Side-chain swaps in a minibinder against an SMI1/KNR4 family protein

Target, an SMI1/KNR4 family protein from Gammaproteobacteria: MKVLCEINNILELDDSSTVERLKKYIRLSDGQLNIEKNKEYCVYGILFRDNSPWFYLCLDEDDEYPTPYPTELFNIVDGRQSSFWRLSYASYPNGVVTSSIVFDEWSKDTSFYERLLDDDPEAIKLFRKYRSLMDKE

Starting design, an 82-residue minibinder: MDEEVIRIGLEILERYRDEVIEPDEKLRRVKIKRRRGDLWFISFFLTNDDYLRELLLIYDEDTGDHRFVIINLVPRSRRRRR

Co-folded model of the target and the binder:
Amino acid sequence: MKVLCEINNILELDDSSTVERLKKYIRLSDGQLNIEKNKEYCVYGILFRDNSPWFYLCLDEDDEYPTPYPTELFNIVDGRQSSFWRLSYASYPNGVVTSSIVFDEWSKDTSFYERLLDDDPEAIKLFRKYRSLMDKE
Amino acid sequence: MDEEVIRIGLEILERYRDEVIEPDEKLRRVKIKRRRGDLWFISFFLTNDDYLRELLLIYDEDTGDHRFVIINLVPRSRRRRR
């Protein structure tokens, strides 16, 4: 799955309710994101949270983990889902419910993404493997 | 050189603490995510009982300019004690 970035500043979005929702996760400042306009990105997974989908993207070839970006910033240019994706569902004690579409080992392990952000060598190795495979699809 | 940039990043973070850090958050780690020319991309990982989040600082070593960008927020599992 590939997407084209059309907007890199959330304040340029037309819908004020969307902007207010995104500010819960993108808390600062001029609304400017470090994503590059008119660039295509591979989608490594989809996070469903707070009534909307978010694309897991890597901005650089050296990125060892993907970051979720709001789908409102993009146009889908290749809508094919990765063959490695699995549906995942998580319910948290504070009432937060998330769904995601990510690769198998990530889908089965609620700690995986946090360990990836913590530089767990096995998590990084696994993400690099799937990133390489998905980049070739 | 990397230690100096991290020190500068931590000083900037402390200056803006009340604007960018919640009262219940603790700094878990800091790392240089990447460098592009004169720009340094510094990630701060902040945590509380509910989540881990990433705060990105972009620092221009040539001009001294900086800005905070993008928040990656991840719910925590209940595996760790609160």

The binder lays its strands across a site made of target loops, helices and strands. The target offers acidic patches at D60 and D63 and at E114, D118 and D119, aromatic and nonpolar surface at Y65, P68, Y92, Y113 and L117, and a loop stretch from R27 to N34. No experiment backs the structures or binding outcomes described here; all are computed predictions.

Each mutant is made from, and compared with, the working design, meaning the best design so far. Swaps always name binder positions, and target residues are identified as such.

R79H changes a loop arginine near the binder's C terminus that has no lasting contact with the target. The modelled interface is essentially unchanged. Histidine finds no partner either, which probably explains the indifference, and the starting sequence remains the working design.

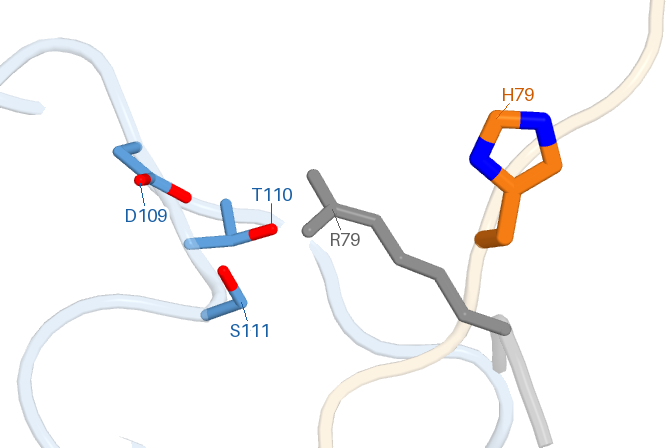
R79H near target D109, T110 and S111, with the old side chain in gray, the new one in orange and target residues in blue. Only one of the repeated predictions is pictured each time, with dashes for its possible hydrogen bonds; only those that persist from model to model count as bonds in the text.

N72D puts a charge on a strand 4 asparagine that rests against target T67, P68 and Y113 and hydrogen-bonds to that tyrosine. Predicted affinity stays about level, and the swap is not kept. The aspartate instead lies against target Y25, pairs backbones with it, and makes a salt bridge to target R27 and a backbone hydrogen bond to target R49. The new contacts seem to offset those given up.

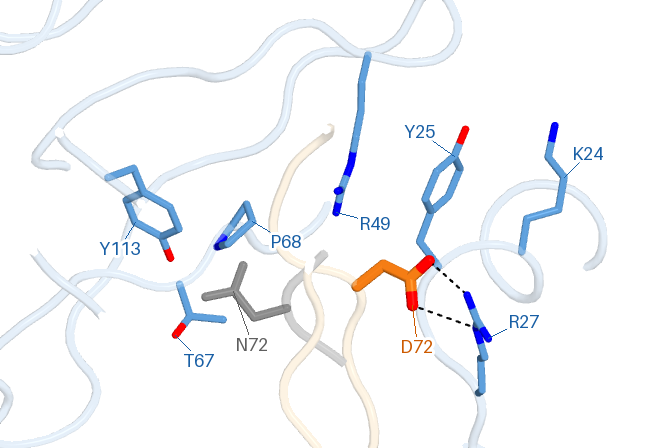
N72D among target Y25, R27, R49, T67, P68 and Y113.

F68W enlarges a strand 4 phenylalanine that only grazes target L28. The mutant is expected to bind about as well as the working design and is set aside. Tryptophan merely brushes target R27 and L28, so its larger ring apparently adds little buried surface. Elsewhere, binder R78 leaves target P93.

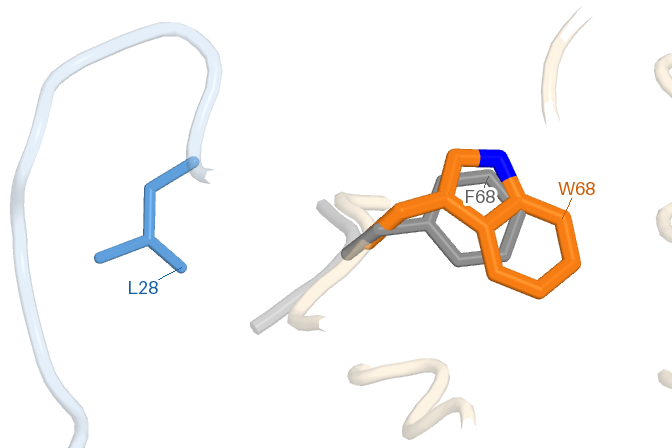
F68W beside target L28.

E22D/L52I shortens a loop glutamate salt-bridged to target R27 and reshapes a strand 3 leucine that touches target L117. The modelled interface neither improves nor deteriorates, so neither swap is adopted. Aspartate preserves the salt bridge, isoleucine sits against target E114, and binder K33 comes off target Y65. Both swaps conserve the side chain's chemistry, which may be why the pair is tolerated.

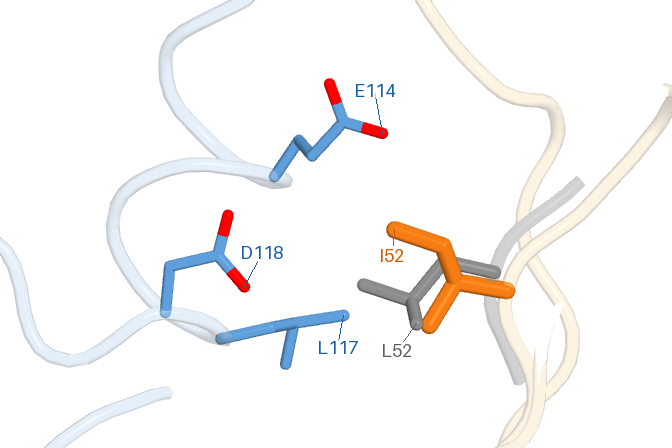
L52I with target E114, L117 and D118.

R28G/N72Q removes a strand 1 arginine that pairs with target E114 and D118, and lengthens the asparagine at target T67, P68 and Y113. Together the swaps are expected to reduce affinity. Glutamine retains the asparagine's contacts, whereas glycine makes none that persist. Lost charge pairing and a more flexible strand are the likelier causes, though neither swap is tested alone.

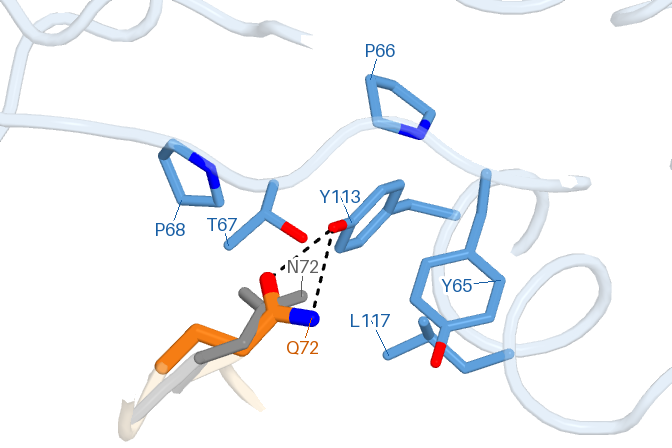
N72Q with target Y65, T67, P68, Y113 and L117.

R29E/L52V reverses the charge of a strand 1 arginine salt-bridged to target D119 and trims the leucine next to target L117. The modelled interface deteriorates. Glutamate now sits close to target D118 and D119, while valine meets target E114. Repulsion from the acidic patch plausibly outweighs a new hydrogen bond from binder K31 to the backbone of target L117, although the valine may contribute to the loss.

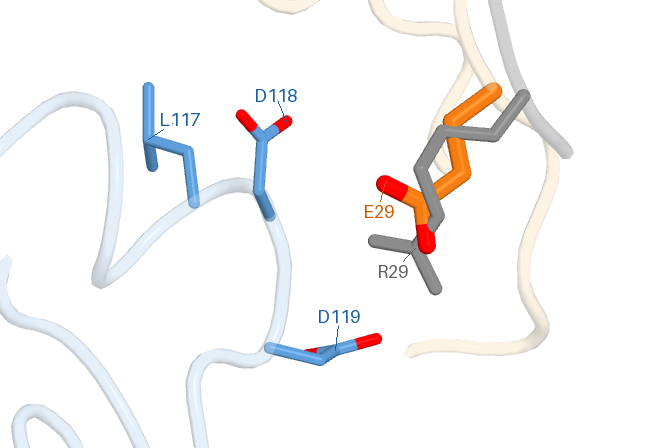
R29E facing target L117, D118 and D119.

R34A cuts back a strand 1 arginine that lies against target D60 and forms salt bridges with target D60 and D63. This mutant is expected to be a much stronger binder and becomes the working design. Alanine still touches target D60, and the binder closes around target N34: binder R36 hydrogen-bonds to its backbone, and binder F41 and L56 settle against it. Some packing at target Y65 and P93 is lost. Exposed salt bridges often yield little net energy because water solvates the separate charges well, and the long arginine may have been preventing a closer fit.

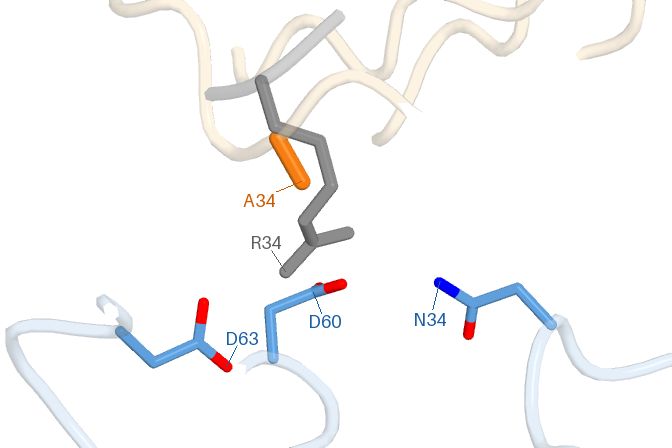
R34A with target N34, D60 and D63.

With R34A in place, L55F/S77V alters a strand 3 leucine that skims target L28 and a loop serine that touches target S111 and hydrogen-bonds to target E114 through both backbone and side chain. The modelled interface deteriorates sharply. Phenylalanine has no stable partner, valine moves to target Y92 and T110, and binder R36 loses its bond to target N34. Valine lacks the hydroxyl that suits a carboxylate, a likely cost, but the effects of the two swaps cannot be separated.

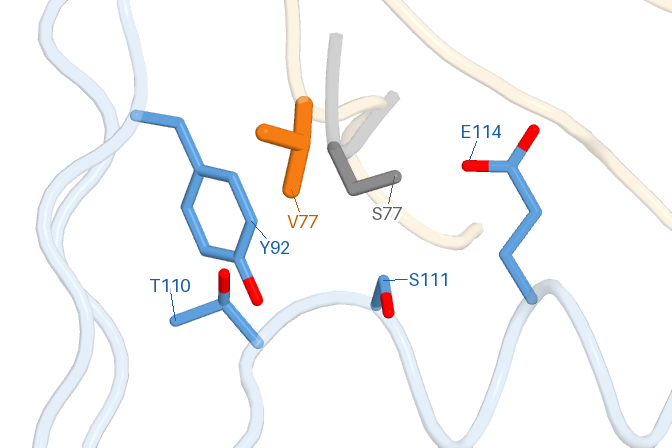
S77V among target Y92, T110, S111 and E114.

F68W/N72E changes two strand 4 residues: the phenylalanine, which now rests on target L28, and the asparagine that contacts target T67 and P68 and bonds to target Y113. The pair is expected to reduce affinity greatly. No reliable binding arrangement emerges, so there are no new contacts to interpret, and this mutant alone cannot show which swap is responsible.

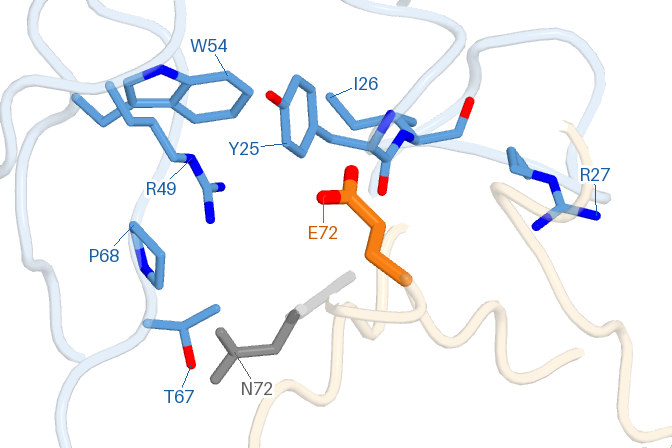
N72E laid onto the working design's pose, with target Y25, R27, R49, W54, T67 and P68.

F68W is next made alone in the R34A design, again replacing the ring that rests on target L28. A far weaker binder is predicted, once more without a dependable placement on the target. Tryptophan is thus enough to disrupt this design, although it is neutral in the starting one. Perhaps the fit that follows R34A leaves no room for the larger ring. A swap tolerated in one background needs checking again in another.

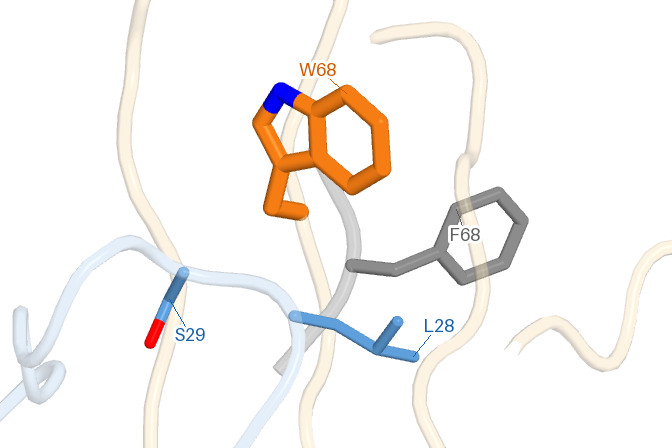
F68W laid onto the working design's pose, beside target L28 and S29.

R76S replaces a loop arginine that forms a salt bridge with target E114. The modelled interface deteriorates markedly. Serine makes only glancing contact with target Y92, P93 and E114. Contacts also change farther away, with binder L56 leaving target N34 and binder R67 reaching target D30 and Q32. The arginine's reach and charge appear to anchor this loop to the target helix.

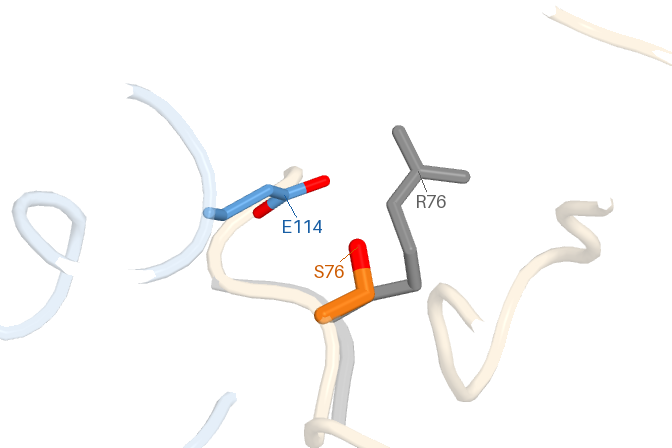
R76S next to target E114.

K33R/F45D changes a strand 1 lysine hydrogen-bonded to target Y65 and a strand 2 phenylalanine that lies against target Y65 and L117. The result is expected to be a much weaker binder. Arginine engages target D63, Y65 and T67, but aspartate lands near the like charge of target D118. The binder shifts, losing the salt bridges from its R28 to target E114 and from its K31 to target E64. Trading a nonpolar contact for repulsion probably dominates, though the arginine's own effect is unknown.

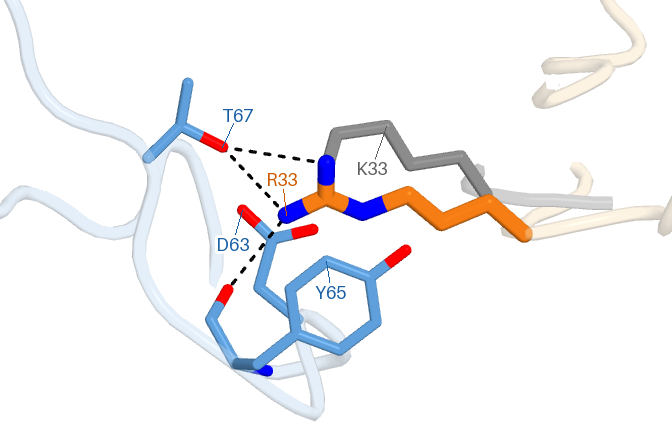
K33R with target D63, Y65 and T67.

R36S/S43A replaces the strand 1 arginine that pairs with target D60 and bonds to the backbone of target N34, along with a strand 2 serine in faint contact with target Y65. The modelled interface deteriorates severely, and the binder can no longer be placed with confidence. Loss of the arginine is the more plausible cause given its earlier contacts, but S43A cannot be excluded.

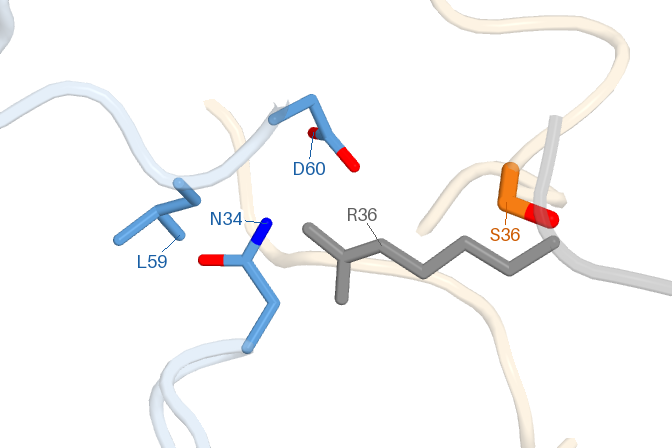
R36S laid onto the working design's pose, near target N34, L59 and D60.

V69I/I70S alters neighbors on strand 4. The valine touches target S29, and the isoleucine lies against target R27 and L28 while pairing backbones with that arginine. These swaps are expected to enhance affinity, and both join R34A in the working design. The new isoleucine reaches target L28 and L33, while serine keeps the backbone pairing and the contact with target R27. Binder R67 gains a salt bridge to target D30, though binder V20 and F41 lose their contacts with target L28 and N34, respectively. Position 69 may now fill the nonpolar surface better, while a backbone bond at 70 needs no large side chain, but the gain belongs to the pair.

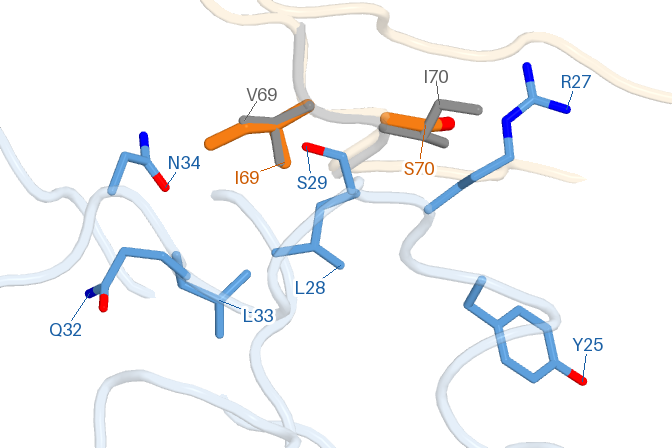
V69I/I70S along target R27, L28, S29, Q32, L33 and N34.

L56R puts a charge in place of the strand 3 leucine that sits against target N34. This is expected to give a weaker binder. Arginine only skims target Y65, binder I69 loses target L33, and binder K33 trades its hydrogen bond to target Y65 for a salt bridge to target D63. A compact nonpolar side chain seems to fit against target N34 better than a long one that needs water around its charge.

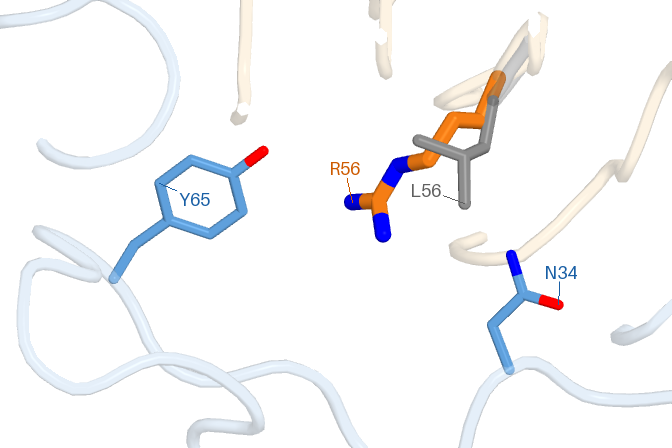
L56R with target N34 and Y65.

I21A/N72E shrinks a loop isoleucine with no regular target partner and replaces the asparagine at target T67, P68 and Y113. The modelled interface deteriorates. Alanine is likewise unengaged, and glutamate turns to target Y25, R27 and R49, as aspartate does in N72D. Despite some gains elsewhere, binder R36, D50 and R67 lose their bonds to target N34, N94 and D30, respectively. Since N72D is neutral in the starting design, charge alone is an unlikely explanation; the extra length, the changed background or I21A could each matter.

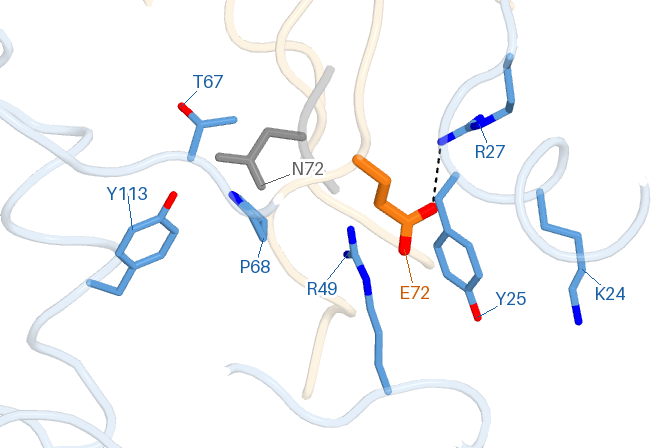
N72E among target Y25, R27, R49, T67, P68 and Y113.

R35K exchanges one basic residue for another at a strand 1 position with no sustained target contact. Expected affinity is about the same, and the working design keeps its arginine. Lysine is equally unengaged, probably because side chains alternate along a strand and this one points away while binder positions 34 and 36 face the target.

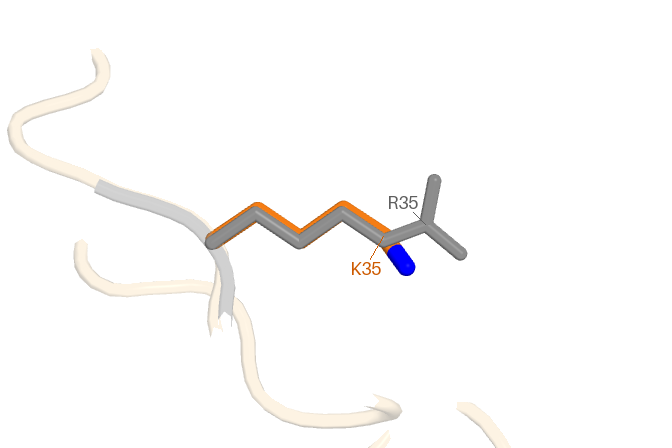
R35K, with no target residue close enough to be drawn.

R36L places a nonpolar residue where arginine bonds to target D60 and the backbone of target N34. The swap is expected to reduce affinity. Leucine holds no contact with the target, and although binder L52 gains target L117, binder D50 and P75 lose target N94 and V96, respectively. Leucine's side chain can neither donate a hydrogen bond nor pair with an acid, so this single swap supports the role for the arginine suggested by R36S/S43A.

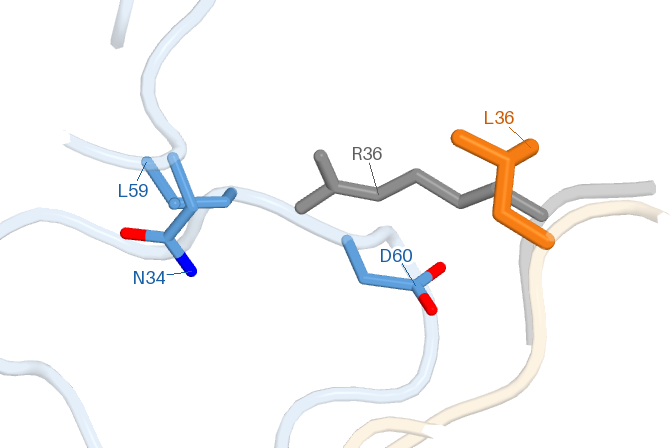
R36L near target N34, L59 and D60.

The best design overall is R34A/V69I/I70S. Its interface is modelled with confidence, and it is expected to be a much stronger binder than the starting design.

Final design: MDEEVIRIGLEILERYRDEVIEPDEKLRRVKIKARRGDLWFISFFLTNDDYLRELLLIYDEDTGDHRFISINLVPRSRRRRR

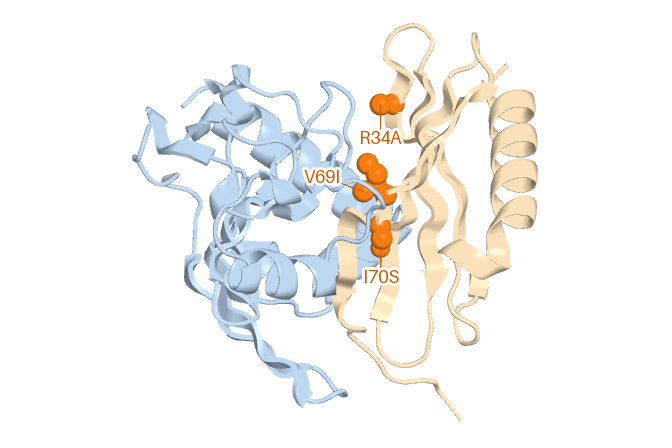
The whole final complex, with the target in pale blue, the binder in pale orange and the side chains of R34A/V69I/I70S as orange spheres.

The predictions favor a binder that meets this target's acidic patches with well-placed basic residues. Single swaps support binder R36 at target D60 and N34, and binder R76 at target E114. Paired swaps point less firmly to binder R28 and R29 at target D118 and D119, and to the small hydroxyl side chain of binder S77 at target E114. Binder position 34 is the exception, where alanine is strongly favored over a salt-bridging arginine, apparently because it lets neighboring residues approach the target.

Nonpolar residues are favored at binder F45, against target Y65 and L117, and at binder L56, against target N34. On strand 4, binder I69 and S70 together cover target L28 and L33 and maintain backbone pairing with target R27, and no tested mutant replacing binder N72 does better. The predictions argue against acidic side chains facing target D118 and D119, arginine at binder position 56, loss of binder R36 or R76, and tryptophan at binder position 68 once R34A is present.